A tyrosine, the only aromatic residue of the site, sits in a helix of ribosome-binding factor A from a Gammaproteobacteria bacterium, near a loop and a second helical stretch rich in acidic side chains. This protein is the target, and the binder is a nanobody.

Target sequence: MPKEYGRNRRVADVIQRELASLIQKYVQDAGSGLITISTIDVSPDLRNARIYVTCMGNQLAKETIINDLNELAGQFRHELAQTSTMRSVPKLDFRFDTALERANHLTSLIDSLHNEKKDGS

Starting nanobody: QVQLQESGGGLVQAGGSLRLSCAASGSISRILRMGWYRQAPGKEREFVAAISRRGITNYADSVKGRFTISRDNAKNTVYLQMNSLKPEDTAVYYCAVAILKGRIIEYWGQGTQVTVSS

In silico complex, binder last:
Amino acid sequence: MPKEYGRNRRVADVIQRELASLIQKYVQDAGSGLITISTIDVSPDLRNARIYVTCMGNQLAKETIINDLNELAGQFRHELAQTSTMRSVPKLDFRFDTALERANHLTSLIDSLHNEKKDGS
Amino acid sequence: QVQLQESGGGLVQAGGSLRLSCAASGSISRILRMGWYRQAPGKEREFVAAISRRGITNYADSVKGRFTISRDNAKNTVYLQMNSLKPEDTAVYYCAVAILKGRIIEYWGQGTQVTVSS
């Protein structure tokens, strides 16, 4: 029993560390702004990982960003398998984290980043 | 090296319909999604609708039930059928296409004007 909880946590930690740079690599110029992984829930059988994200400074709709990430989920899974020590990488399912987005909305620093990108086109 | 050709904008009375088209050409073998955004005078550009490679559609709340996005994969063309148009729908409508080429690269059309008169 403790083994399964520890494995879930270890898998989630590996994914959080490795996946952040993969996301940045693929979406850095796509209008998504800054995407941050807020939490990862790995299923007890280690077959599935639900990845909660937020975004700041995005021009794209949240739903579009989530759809893009899920279209890339297979590619992310493949790249994680090349670099991780896990026996198998769970399937990735991206969701938007609305609770954390509300907290970030109260922070005025985000609005200054939007104003700086006005002359990009 | 992607070219987007938008068409179908114009002037229409409230309650009317328009159909926008956007054809993508050039280096487009790995399109992830196609969609539409709009920008009214004095407002920020806002999302209208998108369709993913697998056909998943998303709509802004303000257009749900009135607008329908669709695509023709053979022609790499996305359509926006706009019904029950309101003066508040008046804007420049931009086609946006996302291509996977080592990373996601997004291309934007020049925009087409839609004007809805009361």
């Amino acid at each position: 029993m403790p083994k399964e909880y520890g494995r879930n946590r270890r898998v989630a930690d590996v994914i959080q560390r490795e996946l952040a740079s993969l996301i940045q690599k693929y979406v850095q110029d796509a209008g998504s702004g800054l995407i941050t992984i807020s939490t990862i829930d790995v299923s007890p059988d280690l077959r599935n990982a639900r990845i909660y994200v937020t975004c700041m400074g995005n021009q794209l709709a949240k739903e579009t960003i989530i759809n893009d990430l899920n279209e890339l989920a297979g590619q992310f899974r493949h790249e994680l398998a090349q670099t991780s020590t896990m026996r198998s990488v769970p399937k990735l399912d991206f969701r938007f984290d609305t609770a954390l987005e509300r907290a970030n909305h109260l922070t005025s620093l985000i609005d200054s980043l939007h104003n700086e990108k006005k002359d990009g086109s | 090296q992607v070219q987007l050709q938008e068409s179908g904008g114009g002037l229409v009375q409230a309650g009317g319909s328009l159909r926008l088209s956007c054809a993508a050409s050039g280096s487009i073998s790995r399109i992830l999604r196609m969609g539409w955004y709009r920008q009214a005078p004095g407002k920020e550009r806002e999302f209208v609708a998108a369709i993913s490679r697998r056909g998943i559609t998303n709509y802004a709340d303000s257009v749900k039930g009135r607008f329908t996005i669709s695509r023709d994969n053979a022609k790499n063309t996305v359509y926006l059928q706009m019904n029950s148009l309101k003066p508040e729908d008046t804007a420049v409508y931009y086609c946006a296409v996302a291509i996977l080429k080592g990373r996601i690269i997004e291309y934007w059309g020049q925009g087409t004007q839609v004007t809805v008169s009361s």

All structures and binding outcomes here are predicted, not measured. Numbering is sequential along each chain rather than by an antibody scheme. Each candidate is compared with the template, the best design so far. Mutated residues are the nanobody's, and the residues they contact are the target's.

## Candidate 1

Leucine in place of Arg33 (CDR1) accompanies asparagine in place of Arg54 (CDR2). Arg33 lies against Leu60 and Thr64 and forms a salt bridge with Asp68; Arg54 forms one with Glu71. Predicted binding is far weaker. No reliable pose emerges, perhaps because both acids lose a positive partner.

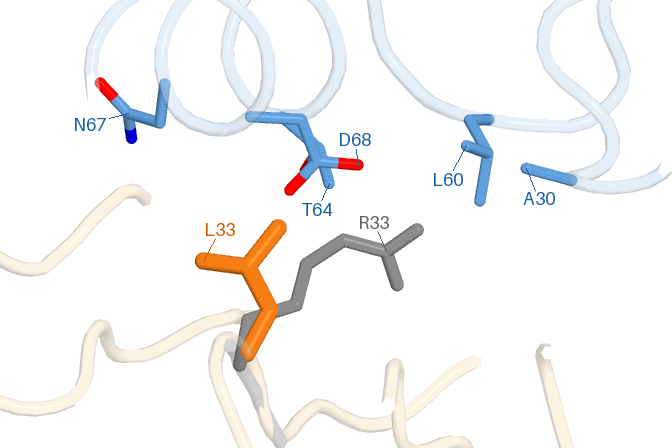
Leucine in place of Arg33, overlaid on the template's pose near Leu60, Thr64 and Asp68 (old side chain gray, new orange, target blue). In every panel, a dashed line is a polar contact in that particular model; the discussion ignores those that don't recur across predictions.

## Candidate 2

Isoleucine in place of Gly102 alters a CDR3 residue that only grazes Tyr26. The modelled interface deteriorates sharply. The nanobody finds no convincing placement; the loop may need glycine's flexibility or small size.

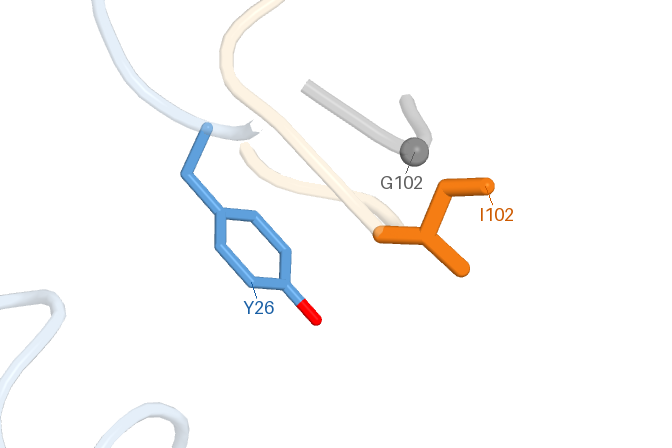
Isoleucine in place of Gly102, beside Tyr26.

## Candidate 3

This candidate has glycine in place of Arg53 (CDR2), which pairs with Glu71, and leucine in place of Ile104 (CDR3), which contacts Ala30, Asp68 and Leu72 and hydrogen-bonds to Tyr26, backbone to backbone. The pair is expected to enhance affinity and enters the template. Gly53 bonds to Glu71 through its backbone, while Leu104 keeps all but the Leu72 contact. The nanobody's Arg30 now engages Glu71 and its Leu32 meets Leu72, suggesting that CDR1 settles closer.

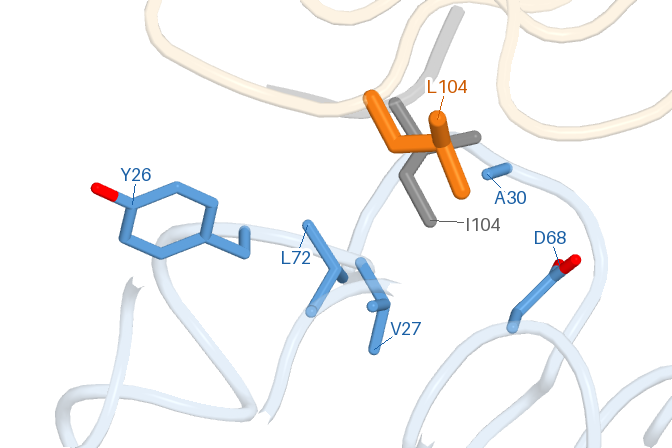
Leucine in place of Ile104, with Tyr26, Ala30, Asp68 and Leu72.

## Candidate 4

Arginine in place of Ala98 changes a CDR3 position with no consistent target contact. It is predicted to diminish binding greatly. Arg98 reaches Ala30 and pairs with Asp68, but the nanobody's Arg30, Arg33 and Asn58 each lose a contact. Two arginines may be crowding Asp68.

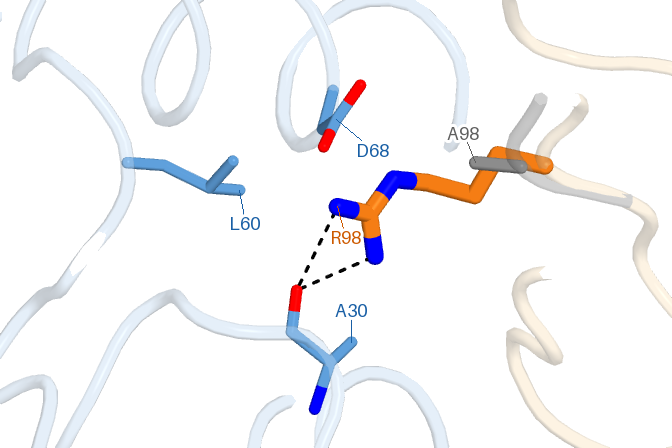
Arginine in place of Ala98, with Ala30, Leu60 and Asp68.

## Candidate 5

Asparagine in place of Gly53 comes with methionine in place of Arg54. Both original backbones bond to Glu71, and Arg54 adds its salt bridge and a hydrogen bond to the Asn70 backbone. Predicted binding is much weaker. Met54 merely rests against Glu71 and Asn53 hardly reaches it, so the lost polar network is the likely cause.

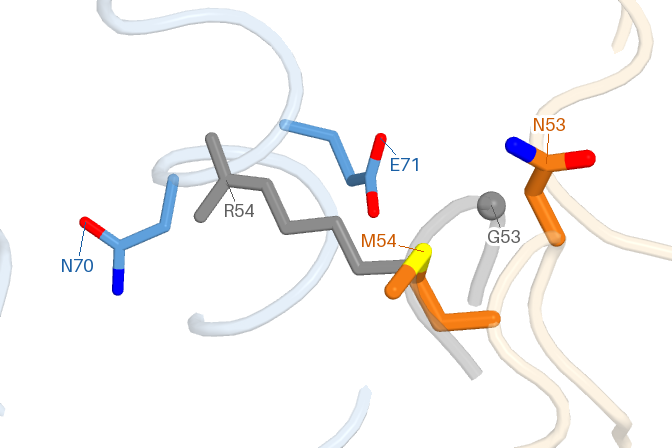
Methionine in place of Arg54 and asparagine in place of Gly53, with Asn70 and Glu71.

## Candidate 6

The mutations are lysine in place of Ser52, asparagine in place of Arg54, tryptophan in place of Arg103 and methionine in place of Glu106. Ser52 and Arg54 hold Glu71, Arg103 contacts Tyr26 and pairs with Asp29, and Glu106 skims Ala30 and Leu60. Together they are expected to reduce affinity severely. The pose is uncertain, and no single mutation can be blamed.

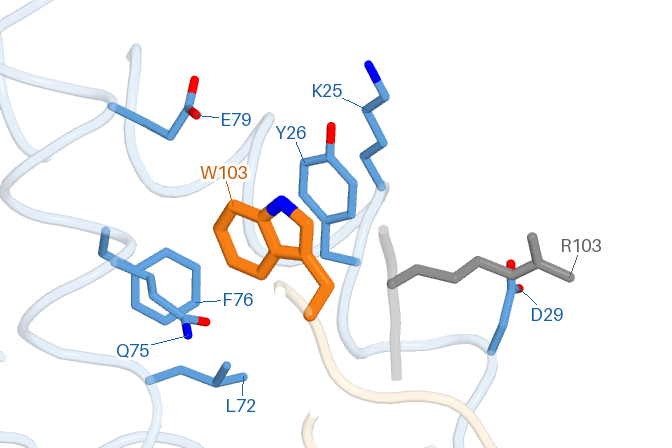
Tryptophan in place of Arg103, near Tyr26 and Asp29.

## Candidate 7

CDR2 receives glutamate in place of Gly53 and tryptophan in place of Arg54, both Glu71 partners. CDR3 receives phenylalanine in place of Leu100, which touches Tyr26 and Leu72, and asparagine in place of Arg103, which touches Tyr26 and Asp29. The modelled interface deteriorates markedly. Phe100 adds Gln75 and Asn103 hydrogen-bonds to Asp29, but Glu71 loses its salt bridges and faces Glu53, which probably repels it.

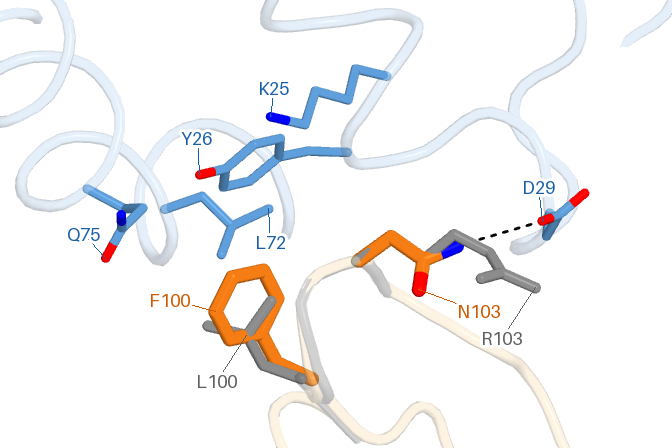
Phenylalanine in place of Leu100 and asparagine in place of Arg103, with Tyr26, Asp29, Leu72 and Gln75.

## Candidate 8

This candidate combines glutamine in place of Leu32, tyrosine in place of Arg33, alanine in place of Ser52 and isoleucine in place of Glu106. Leu32 lies against Glu71 and Leu72, Arg33 pairs with Asp68, Ser52 bonds to Glu71, and Glu106 brushes Ala30 and Leu60. Predicted binding is far weaker. No dependable pose results, possibly because both acids lose partners.

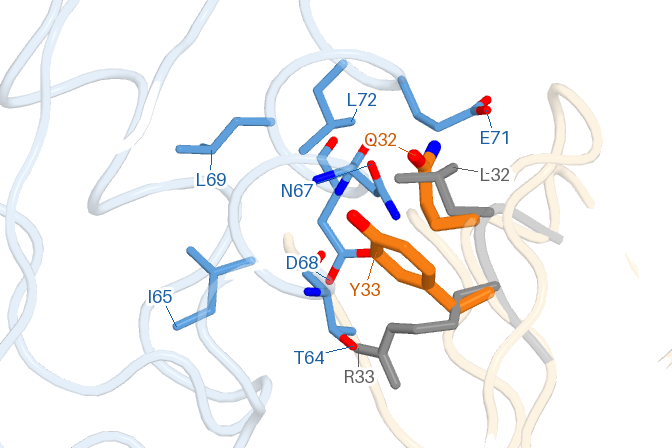
Tyrosine in place of Arg33 and glutamine in place of Leu32, overlaid on the template's pose near Asp68, Glu71 and Leu72.

## Candidate 9

Leucine in place of Asn58 changes a CDR2 residue that touches Glu63 and hydrogen-bonds to Thr64. Predicted binding is essentially unchanged, and the template stays. Leu58 rests against both residues, and new framework contacts may offset the lost hydrogen bond and small losses elsewhere.

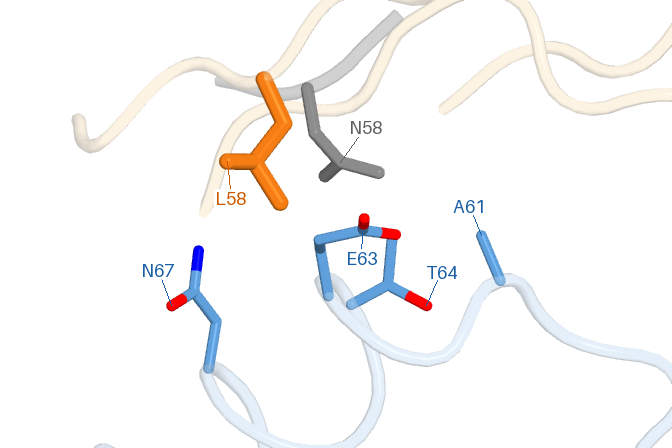
Leucine in place of Asn58, with Glu63 and Thr64.

## Candidate 10

Lysine in place of Arg33 joins leucine in place of Ile56, asparagine in place of Arg103 and isoleucine in place of Leu104. The arginines pair with Asp68 and Asp29 respectively, Ile56 grazes Asn67, and Leu104 contacts Tyr26, Ala30 and Asp68. The set is predicted to diminish binding drastically. Without a trustworthy pose, contacts cannot explain why.

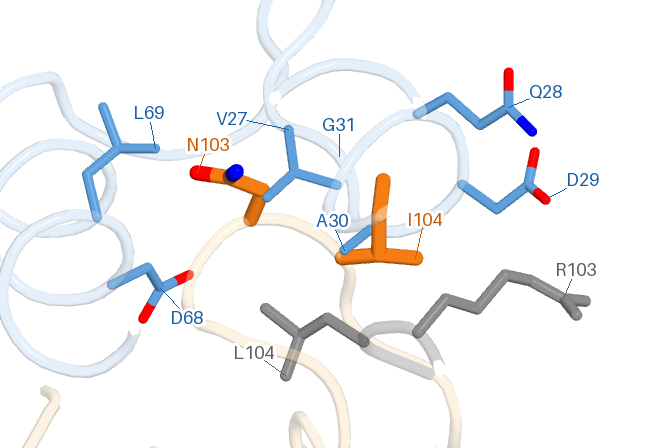
Isoleucine in place of Leu104 and asparagine in place of Arg103, overlaid on the template's pose near Asp29, Ala30 and Asp68.

## Candidate 11

Proline in place of Ser52 alters a CDR2 residue hydrogen-bonded to Glu71. This is expected to reduce affinity. Pro52 makes only glancing contact with Asn67 and Glu71, and its inability to donate a hydrogen bond probably matters.

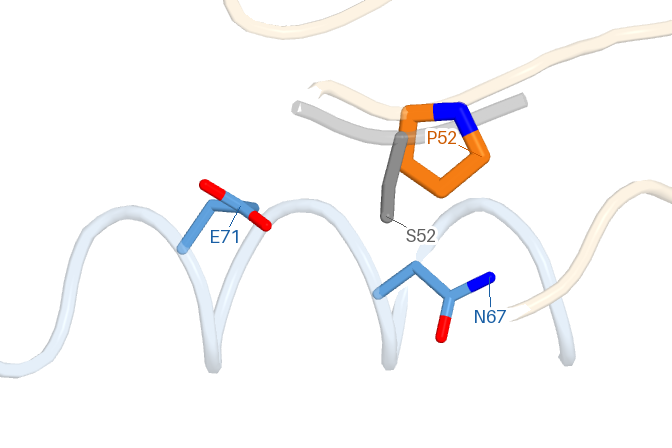
Proline in place of Ser52, with Asn67 and Glu71.

## Candidate 12

Isoleucine in place of Leu32 reshapes a side chain lying against Glu71 and Leu72. The modelled interface improves, and the mutation is carried forward. Ile32 keeps both contacts and adds Asp68, suggesting that branching nearer the backbone fits this helix better.

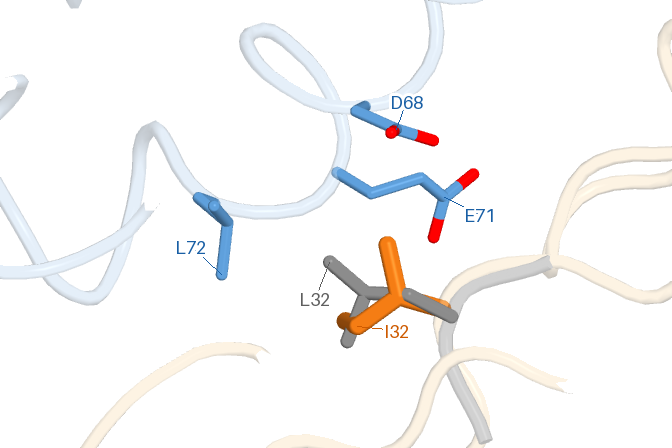
Isoleucine in place of Leu32, with Asp68, Glu71 and Leu72.

## Candidate 13

Leucine in place of Ile32, which touches Asp68, Glu71 and Leu72, is paired with aspartate in place of Asn58, which contacts Glu63 and Thr64. Predicted binding is weaker. Leu32 gives up Asp68, while Asp58 keeps the Thr64 bond but leaves Glu63, perhaps through repulsion. Either could contribute.

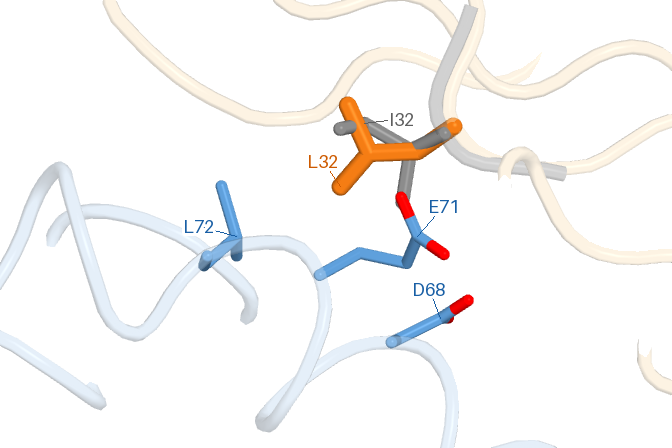
Leucine in place of Ile32, with Asp68, Glu71 and Leu72.

## Candidate 14

Lysine in place of Asn58 again changes the partner of Glu63 and Thr64. It is predicted to diminish binding. Lys58 touches Glu63 without a salt bridge, and the nanobody's Arg30 loses its own with Glu71. Losing Thr64, which both asparagine and leucine contact, may be the cost.

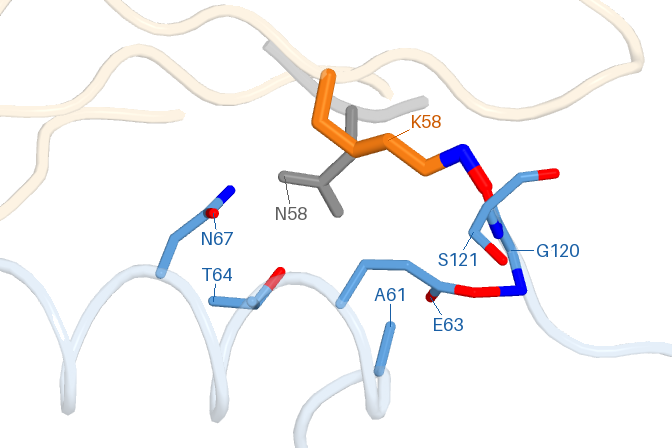
Lysine in place of Asn58, with Glu63 and Thr64.

## Candidate 15

Serine in place of Arg33 comes with arginine in place of Ala98, glutamine in place of Ile105 and leucine in place of Glu106. Arg33 contacts Leu60, Thr64 and Asp68; the other three have no lasting contacts. The combination is predicted to boost binding and becomes the template. Ser33 hydrogen-bonds to Asp68, while Arg98 takes over the salt bridge and bonds to the target's Ser32 and Ala30 backbone. Leu106 covers Ala30 and Leu60, and Gln105 grazes Ala30. Serine plausibly leaves room that Arg98 lacked in candidate 4.

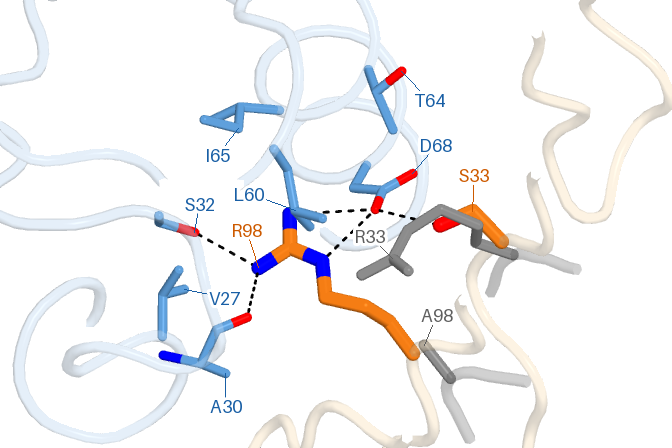
Arginine in place of Ala98 and serine in place of Arg33, with the target's Ala30, Ser32, Leu60 and Asp68.

## Candidate 16

The mutations are arginine in place of Ser33, alanine in place of Ser52, leucine in place of Arg98 and phenylalanine in place of Leu100. Ser33 and Arg98 hold Asp68, Ser52 bonds to Glu71, and Leu100 touches Leu72. The modelled interface deteriorates greatly. Arg33 pairs with Asp68 and Phe100 adds Tyr26 and Gln75, but this apparently cannot offset lost hydrogen bonds to the target's Ala30, Ser32, Ala61 and Glu71.

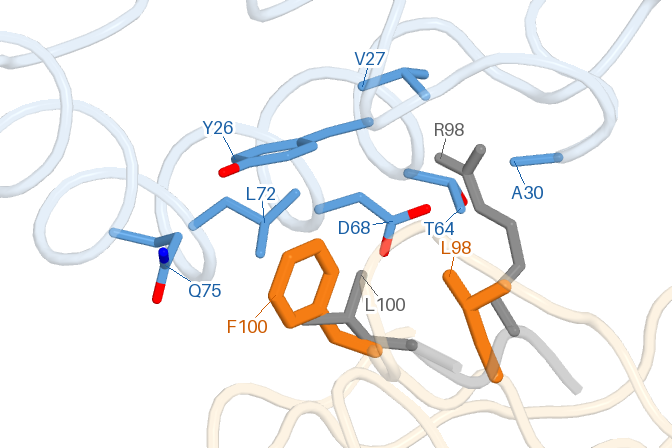
Leucine in place of Arg98 and phenylalanine in place of Leu100, with Tyr26, Ala30, Asp68 and Leu72.

## Candidate 17

Arginine in place of Ser33, which hydrogen-bonds to Asp68, is the sole mutation. It is expected to reduce affinity. Arg33 pairs with Asp68 and touches Thr64, but the nanobody's Ser52 and Arg30 lose hydrogen bonds to Glu71, although Arg30 regains its salt bridge. As in candidate 4, two arginines around Asp68 seem to disturb neighbouring contacts.

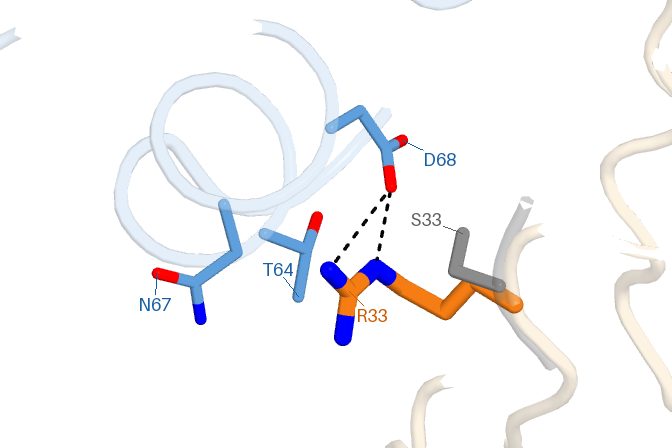
Arginine in place of Ser33, with Thr64 and Asp68.

## What the predictions favor

Candidate 15 is the best design, with a confidently modelled interface and far stronger predicted binding than the starting nanobody.

Final nanobody: QVQLQESGGGLVQAGGSLRLSCAASGSISRIISMGWYRQAPGKEREFVAAISGRGITNYADSVKGRFTISRDNAKNTVYLQMNSLKPEDTAVYYCAVRILKGRLQLYWGQGTQVTVSS

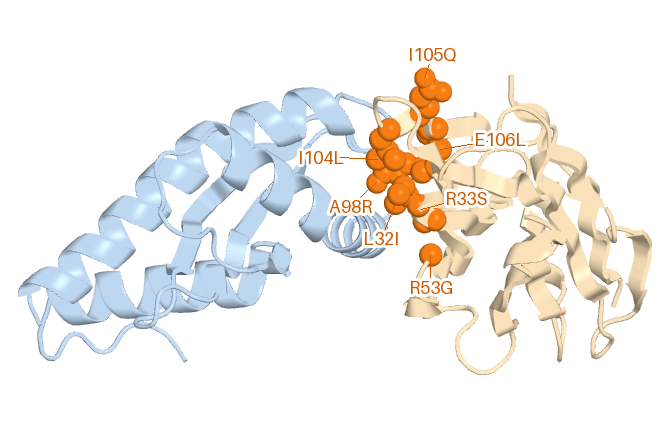
The final complex, with the target pale blue, the nanobody pale orange and side chains that differ from the start as orange spheres.

The predictions favor surrounding the target's two central acids with hydrogen-bond donors. Glu71 is served by the nanobody's Arg30, Ser52 and Arg54, alongside Gly53. Asp68 prefers a single arginine, at position 98, with a small serine at 33.

Nonpolar nanobody side chains carry much of the rest: Ile32 and Leu100 meet the target's Leu72, Leu104 covers Val27 and Ala30 while its backbone bonds to Tyr26, and Leu106 joins the framework's Tyr37 and Trp108 on Leu60. Position 58 accepts asparagine or leucine.

The predictions disfavor arginines at both 33 and 98, proline at 52, lysine at 58 and isoleucine at 102. Replacing Arg54 or putting an acid beside Glu71 also appears costly, though these were tested only alongside other mutations.